# Mutational analysis of a minibinder against a Cellulophaga OsmC family protein

The target is an OsmC family protein from Cellulophaga.

Target sequence: MNYSSAATAISRQGATIKIKQSTVAFGITAATATTLPNPAELFLGSLSACMLKNVERFSLLMDFTYTTAAITIEATRLEKPPRIDEIQYLLKIHSKDEHLNLSLLKKNIEKYGTIYNTVKEVCSITGVIEIVTE

Starting binder sequence: QEEEELRELIREAYRELGYPYGEDDDNEALYDIGLDLYQRVLEGELDLEEFKRKFRRALKLVFEEYRAQ

Folding the sequences together gives this model.
């Protein structure tokens, strides 16, 4: 399987990523730093997407039901050179399914995510998965 | 004894569906999934036919859909 992505930027203005039929605006100037995602935030967003996609995949494989899954991810910027590390996540899964095996789900998400596996080669990743029954 | 039964149920599913057994990380994940489903059988929450149906569905998803992506 091969992946592709395209992006364009207009000097001192804006930038977009185009993947298939989707576009994502992102910030390349100081003027947009508080309103548009920067590259580090996009990087964390791709990891979030990887993990949520695997919640759906393993809900089918492990035969459990859920209504929504929500994740937050935070990381630390290090220096010399500038880089991301110390990634921490909180994943909340809304489910009343008594058969949801949380420890197995965590194992699977942390073992079989393509982006997760790529990132953990260079970053520490830790986190908590919670079931929310409300 | 229960572990041997689970392993035979897993091998039977692979044989019946014609998928390769024991080659990679997908086979490890499928074993863990099988174990989780089998625990429900031991607890009386699934019968053995339900286990077979659910486990065969998981095998098909892995080998026919997810690997093709």
């Amino acid at each position: 399987m091969n992946y592709s992505s395209a992006a364009t930027a207009i000097s001192r203005q804006g930038a977009t990523i185009k993947i298939k039929q989707s576009t994502v605006a992102f910030g390349i100037t100081a003027a947009t730093a508080t309103t548009l995602p920067n590259p580090a935030e996009l990087f964390l967003g791709s990891l979030s997407a990887c993990m949520l996609k695997n919640v759906e995949r393993f809900s089918l494989l492990m035969d459990f039901t859920y209504t929504t899954a929500a994740i937050t991810i935070e990381a630390t910027r290090l220096e010399k050179p500038p880089r991301i590390d110390e990634i921490q996540y909180l994943l909340k899964i809304h489910s009343k399914d008594e058969h949801l095996n949380l420890s197995l789900l965590k194992k699977n998400i942390e073992k079989y995510g393509t982006i997760y596996n790529t990132v953990k080669e260079v970053c520490s990743i830790t986190g908590v998965i919670e079931i929310v029954t409300e | 004894q229960e572990e041997e039964e689970l392993r035979e149920l897993i091998r039977e599913a692979y044989r019946e569906l014609g998928y390769p057994y024991g080659e990679d990380d997908d086979n490890e994940a499928l074993y863990d999934i099988g174990l989780d489903l089998y625990q429900r059988v031991l607890e009386g929450e699934l019968d053995l036919e339900e286990f077979k149906r659910k486990f065969r569905r998981a095998l098909k998803l892995v080998f026919e859909e997810y690997r093709a992506q």

All structures and binding changes described here are computational predictions rather than experimental observations.

## 1. Variant E45->A

The E45->A variant is predicted to associate with the target more readily than the starting design. In a binder loop, E45 lies against target H99 and hydrogen-bonds to it, whereas alanine keeps only the side-chain contact. The bond may not repay the cost of partly shielding a carboxylate from water. This variant becomes the parent, the design on which subsequent mutations are made.

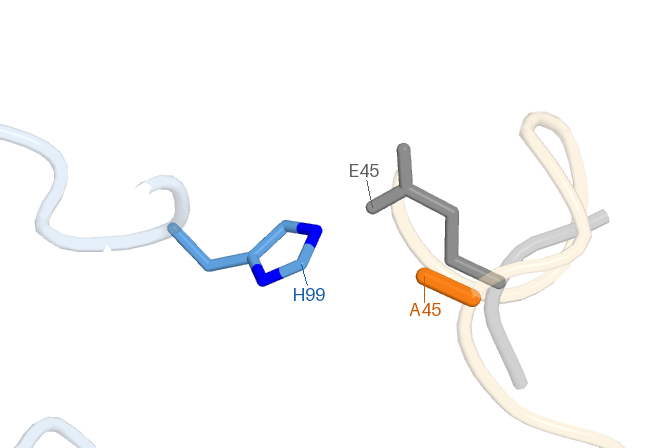
E45->A beside target H99, with the old side chain in gray, the new one in orange and the target in blue. Throughout, dashed lines are the polar contacts of just the one model drawn; the text goes by what most predictions agree on, which may be fewer bonds.

## 2. Variant K54->R/Q69->N

Grafting K54->R/Q69->N onto the parent greatly loosens its predicted grip on the target. Arginine preserves the salt bridge from position 54, in binder helix 3, to target D63, but binder R40 loses its own bridge to that aspartate. At the binder's C-terminus, Q69 grazes target M1, whereas N69 makes a backbone hydrogen bond with target T114, suggesting a shifted pose. Neither mutation can be blamed individually, and both are discarded.

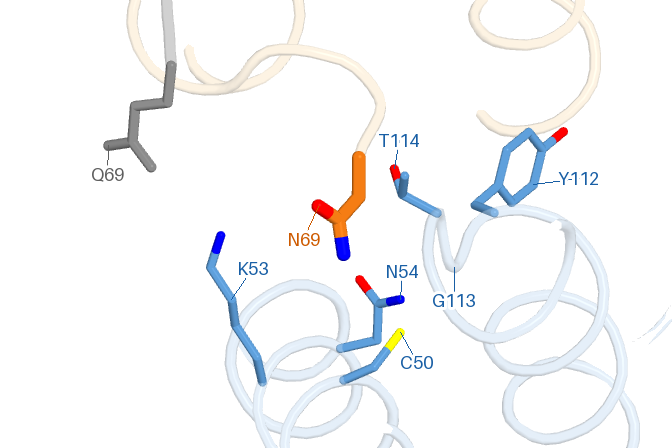
Q69->N near target C50, K53, N54, Y112, G113 and T114, with the old binder laid onto the new pose.

## 3. Variant K54->N/Y66->F

For K54->N/Y66->F, predicted affinity falls far below the parent's. Asparagine reduces the salt bridge and packing between binder position 54 and target D63 to a hydrogen bond. Further along helix 3, F66 keeps the tyrosine's contacts with target R57 and L61 and adds target L60, while binder A29 gains a backbone hydrogen bond with target Y112. Weaker engagement of D63 may outweigh these additions, although this variant alone cannot separate the mutations. The parent is kept.

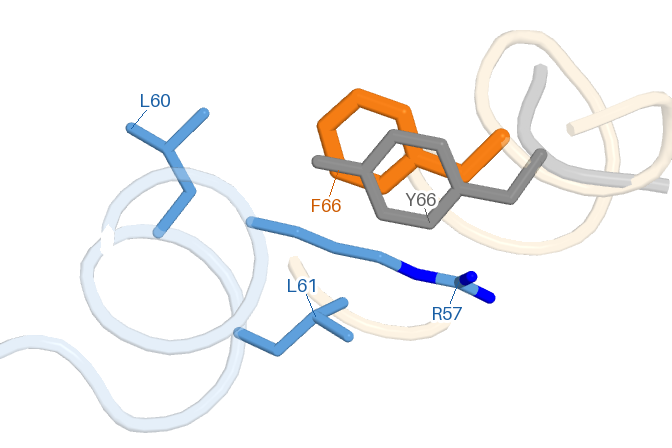
Y66->F with target R57, L60 and L61.

## 4. Variant R57->N

The R57->N variant is expected to bind less readily than the parent. From helix 3, binder R57 forms a salt bridge with target D63 and a hydrogen bond to the backbone of target L60. The shorter, neutral asparagine makes neither and only brushes L60. Removing a long, positive side chain near D63 plausibly explains the decline, and arginine stays.

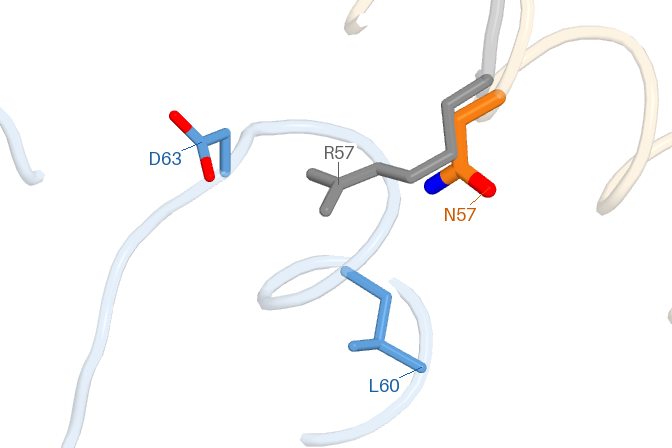
R57->N near target L60 and D63.

## 5. Variant A29->M

Introducing A29->M tightens the modelled grip on the target. The alanine, in binder helix 2, rests only against target Y112. Methionine keeps that contact, makes a backbone hydrogen bond with Y112 and extends to target F58 and L61. Its flexible, nonpolar side chain appears to fill a hydrophobic space that alanine cannot reach, outweighing the loss of binder D25's backbone hydrogen bond with Y112. The parent now carries A29->M/E45->A.

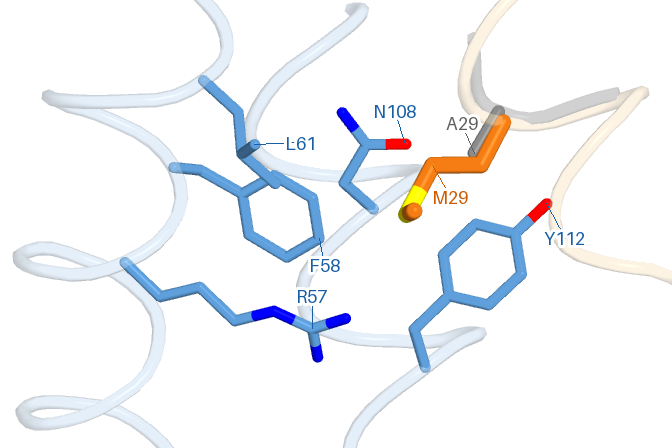
A29->M among target R57, F58, L61, N108 and Y112.

## 6. Variant I33->N/L37->E

With I33->N/L37->E, computed affinity is greatly diminished. In the parent's helix 2, I33 sits against target L61 and M62, and L37 lightly touches target M62 and D63. The variant cannot be placed reliably on the target, so its contacts are unknown. An amide facing nonpolar side chains and a carboxylate near D63 could each be unfavorable. Neither is adopted.

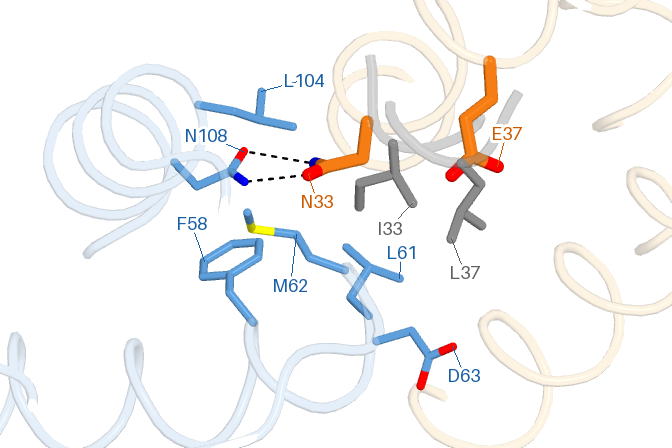
I33->N/L37->E with target F58, L61, M62, D63, L104 and N108.

## 7. Variant A58->G

The A58->G variant is predicted to associate about as readily as the parent. The methyl group of binder A58, in helix 3, meets target L61, and glycine leaves only a marginal contact. This packing therefore seems to contribute little. With no advantage to glycine, alanine remains.

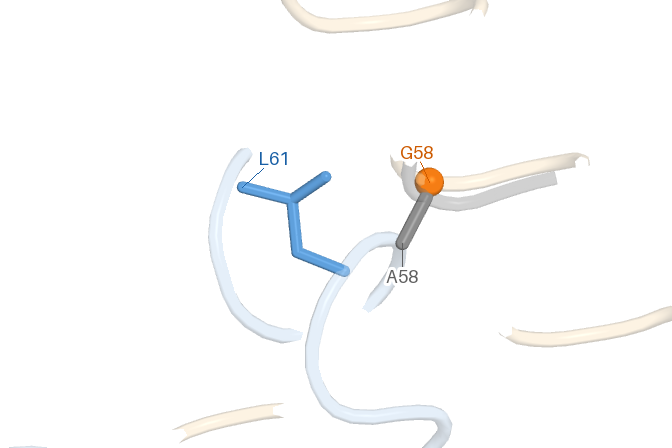
A58->G beside target L61.

## 8. Variant K60->R

Adding K60->R to the parent leaves its predicted grip essentially unchanged. Neither lysine nor arginine makes a persistent target contact from this position in binder helix 3. The exchange also conserves charge, so little effect is unsurprising. It is not carried forward.

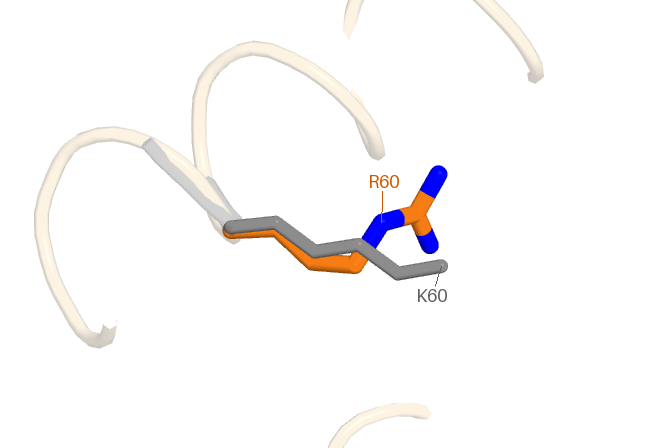
K60->R, with no target residue close enough to be drawn.

## 9. Variant I33->P/L37->W

Modelled affinity for I33->P/L37->W is far lower than for the parent. Binder P33 touches target L104 instead of L61 and M62, while W37 settles against target M62. Binder D36 loses contact with target L104, and binder R40 no longer hydrogen-bonds to the backbone of target M62 and D63. Proline tends to disrupt helices and tryptophan needs more room than leucine, so either could displace helix 2. Both are set aside.

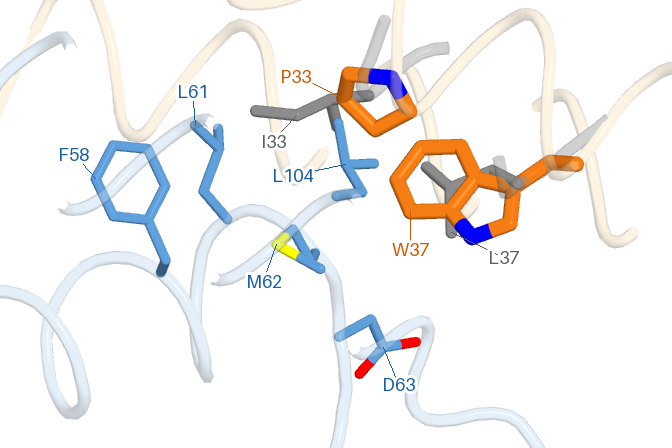
I33->P/L37->W with target F58, L61, M62, D63 and L104.

## 10. Variant A58->L

The A58->L variant is expected to engage the target less readily than the parent. Leucine contacts target L61 just as alanine does, but the neighboring binder R57 loses its hydrogen bond to the backbone of target L60. Since glycine is tolerated here, the likely problem is excess bulk holding helix 3 away from the target. Alanine is retained.

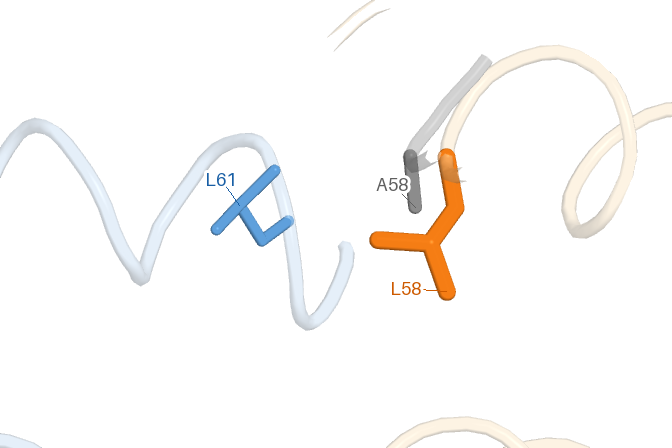
A58->L beside target L61.

## 11. Variant R40->H

Grafting R40->H onto the parent weakens its predicted hold. From helix 2, binder R40 hydrogen-bonds to the backbone of target M62 and D63, forms a salt bridge with D63 and lies against target H99. Histidine keeps only the H99 contact. Shorter and mostly uncharged, it apparently cannot replace a guanidinium group at this junction of target helix and loop. The parent stands.

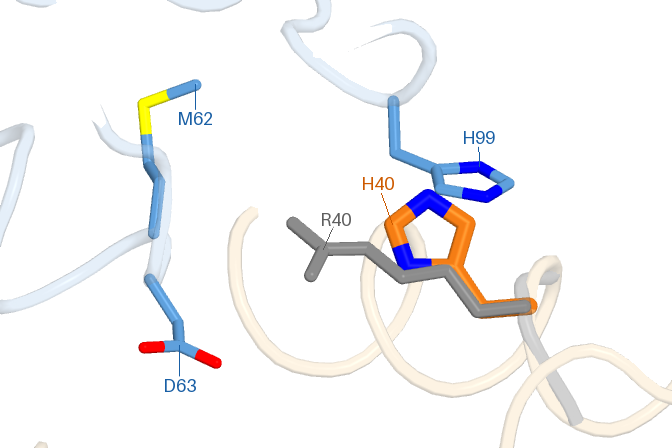
R40->H with target M62, D63 and H99.

## 12. Variant R40->T/L61->I

Under R40->T/L61->I, predicted affinity drops steeply. Threonine, like histidine, retains only target H99 among the arginine's partners. In helix 3, binder I61 still touches target L60 and L61. Elsewhere, binder E28 loses a salt bridge with target K107, binder I33 loses target M62, and binder Y66 loses target L61. The missing arginine probably contributes, but the larger decline cannot be assigned to either mutation alone. Neither is kept.

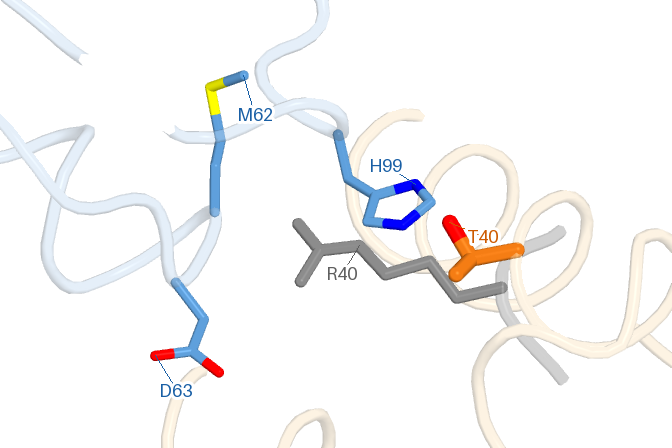
R40->T with target M62, D63 and H99.

## 13. Variant I33->L

The I33->L variant is predicted to associate less readily than the parent. Leucine reaches the same target residues, L61 and M62, yet on the adjacent helix binder R57 loses its hydrogen bond to the backbone of target L60, and binder L61 loses contact with that residue. Moving the side-chain branch may alter how the helices seat together, suggesting that shape matters here as well as hydrophobicity. Isoleucine stays.

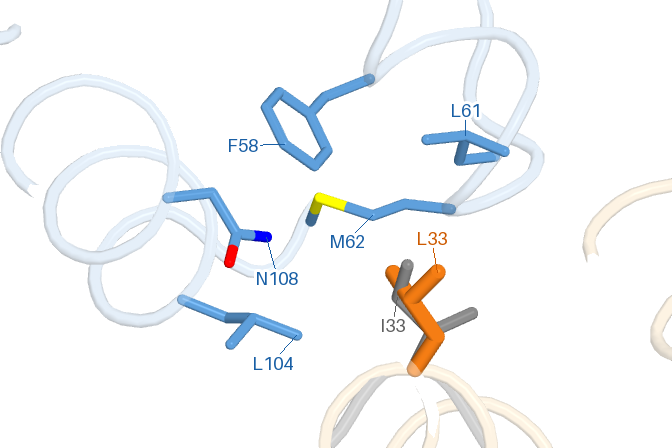
I33->L among target F58, L61, M62, L104 and N108.

## 14. Variant E43->S

Placing E43->S in the parent makes little difference to its computed grip. The glutamate, late in binder helix 2, only skims target H99, and serine has no lasting target contact. The position appears peripheral, and the mutation is not adopted.

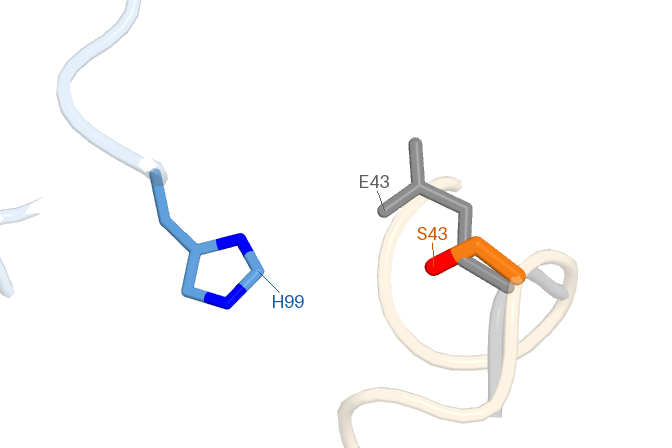
E43->S near target H99.

## 15. Variant R57->K

With R57->K, predicted affinity stays near the parent's. Binder K57 merely grazes target L60, lacking both the arginine's hydrogen bond to the L60 backbone and its salt bridge with target D63. Asparagine loses the same interactions and fares worse, so contacts alone do not explain the difference. A positive charge near D63 may be sufficient without a fixed pairing. The parent keeps arginine.

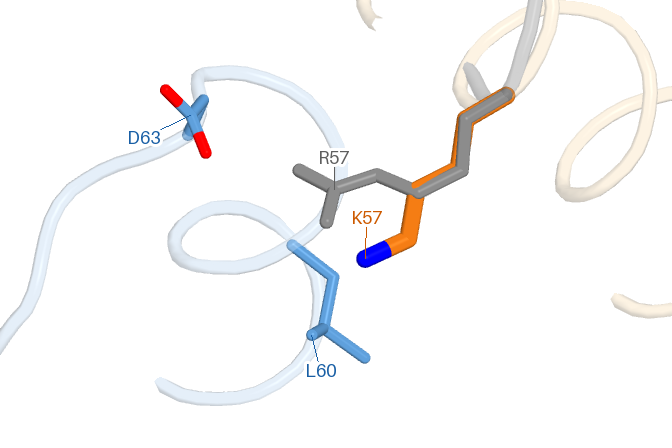
R57->K near target L60 and D63.

## 16. Variant Y66->F

The Y66->F variant is expected to bind about as readily as the parent. Both rings lie against target R57 and L61, so the binder's hydroxyl group seems dispensable. This points toward K54->N as the liability in variant 3, although that variant lacks M29 and the mutations could interact. Tyrosine is retained.

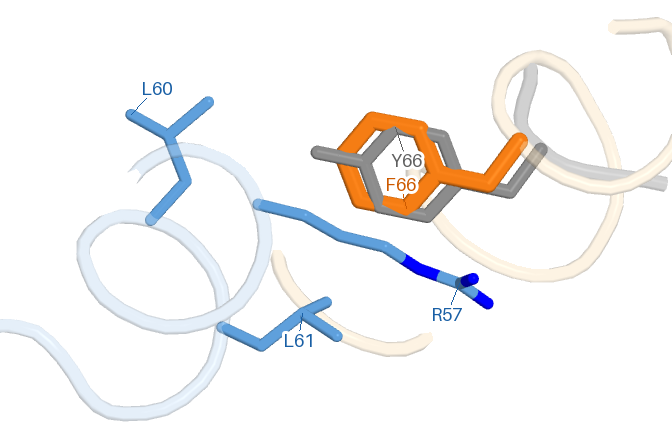
Y66->F alongside target R57, L60 and L61.

## 17. Variant I10->V/V62->W

Grafting I10->V/V62->W onto the parent improves its predicted grip. Position 10, in binder helix 1, has no stable target contact with either side chain. In helix 3, V62 touches only target L61, whereas the larger W62 also reaches target Y112. Binder D25 gains packing and a salt bridge with target K111 and recovers its backbone hydrogen bond with Y112, while binder D32 loses contact with target L104. Wider coverage of nonpolar surface by tryptophan is a plausible explanation, but an indirect effect of valine cannot be excluded. Both mutations join the parent.

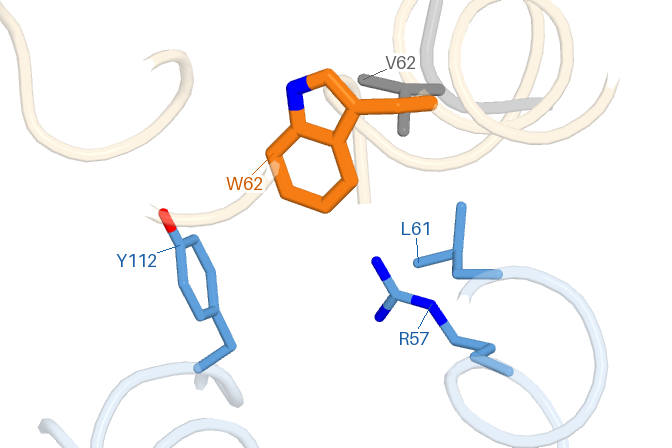
V62->W with target R57, L61 and Y112.

## 18. Variant D24->S

For D24->S, modelled affinity is roughly that of the new parent. Neither side chain holds a consistent target contact from this binder loop just before helix 2. The negative charge appears unimportant here, and the parent is unchanged.

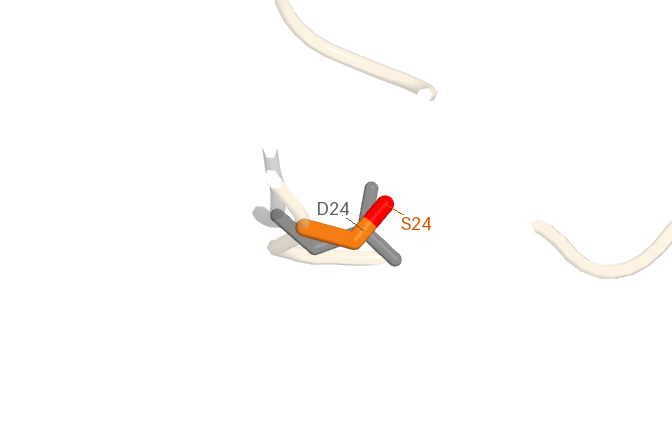
D24->S, with no target residue near enough to be shown.

## 19. Variant K54->H

The K54->H variant is predicted to associate about as readily as the parent. Binder H54 exchanges the lysine's salt bridge with target D63 for a hydrogen bond and still lies against that residue. A salt bridge here therefore seems optional in this parent. Asparagine in variant 3 also hydrogen-bonds but lacks the packing, which may matter, though the parents and accompanying mutations differ. Lysine is kept.

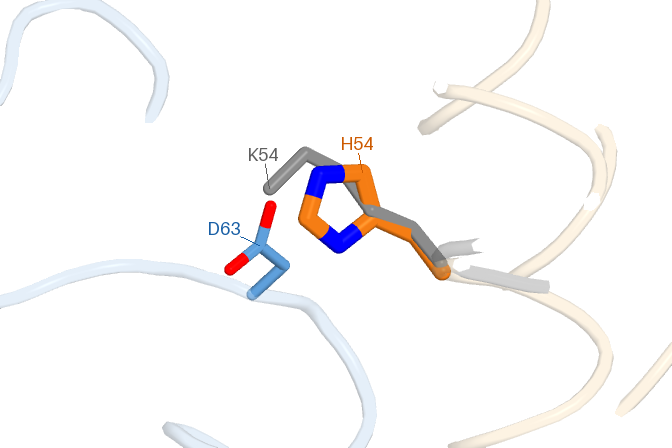
K54->H beside target D63.

## The resulting design and what the target favors

The best design overall is variant 17, which carries I10->V/A29->M/E45->A/V62->W. It is predicted to bind far better than the starting design, and its interface is modelled with confidence.

Final binder sequence: QEEEELRELVREAYRELGYPYGEDDDNEMLYDIGLDLYQRVLEGALDLEEFKRKFRRALKLWFEEYRAQ

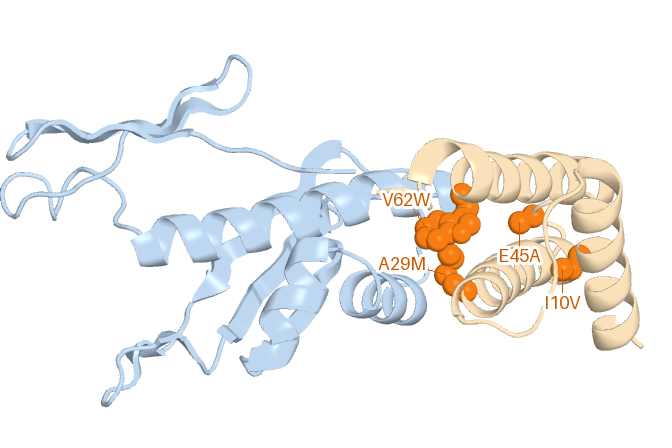
The whole final complex, with the target in pale blue, the binder in pale orange and the side chains that differ from the start as orange spheres.

The predictions favor nonpolar coverage of target F58, L61, M62 and Y112 by binder helices 2 and 3. Methionine suits binder position 29, and isoleucine is preferred even to leucine at 33. Tryptophan at 62 is favored, with the caveat that it is tested only alongside I10->V. Position 66 accepts either tyrosine or phenylalanine, while 58 is best kept small.

Around target D63 and the nearby backbone, the predictions favor arginine at binder position 40, arginine or lysine at 57, and lysine or histidine at 54. Alanine is preferred to glutamate at 45. Binder D25 and D32 pair with target K111 and K107, respectively, and binder D36 hydrogen-bonds to target N101, although none of these aspartates is tested by mutation. The exchanges tried at binder positions 24, 43 and 60 make little difference.

The changes to avoid, on these predictions, are shorter side chains at binder position 40, asparagine at 57 and bulk at 58. The paired mutations at 33 and 37, whether polar or proline with tryptophan, are strongly disfavored, as are K54->R/Q69->N and K54->N/Y66->F.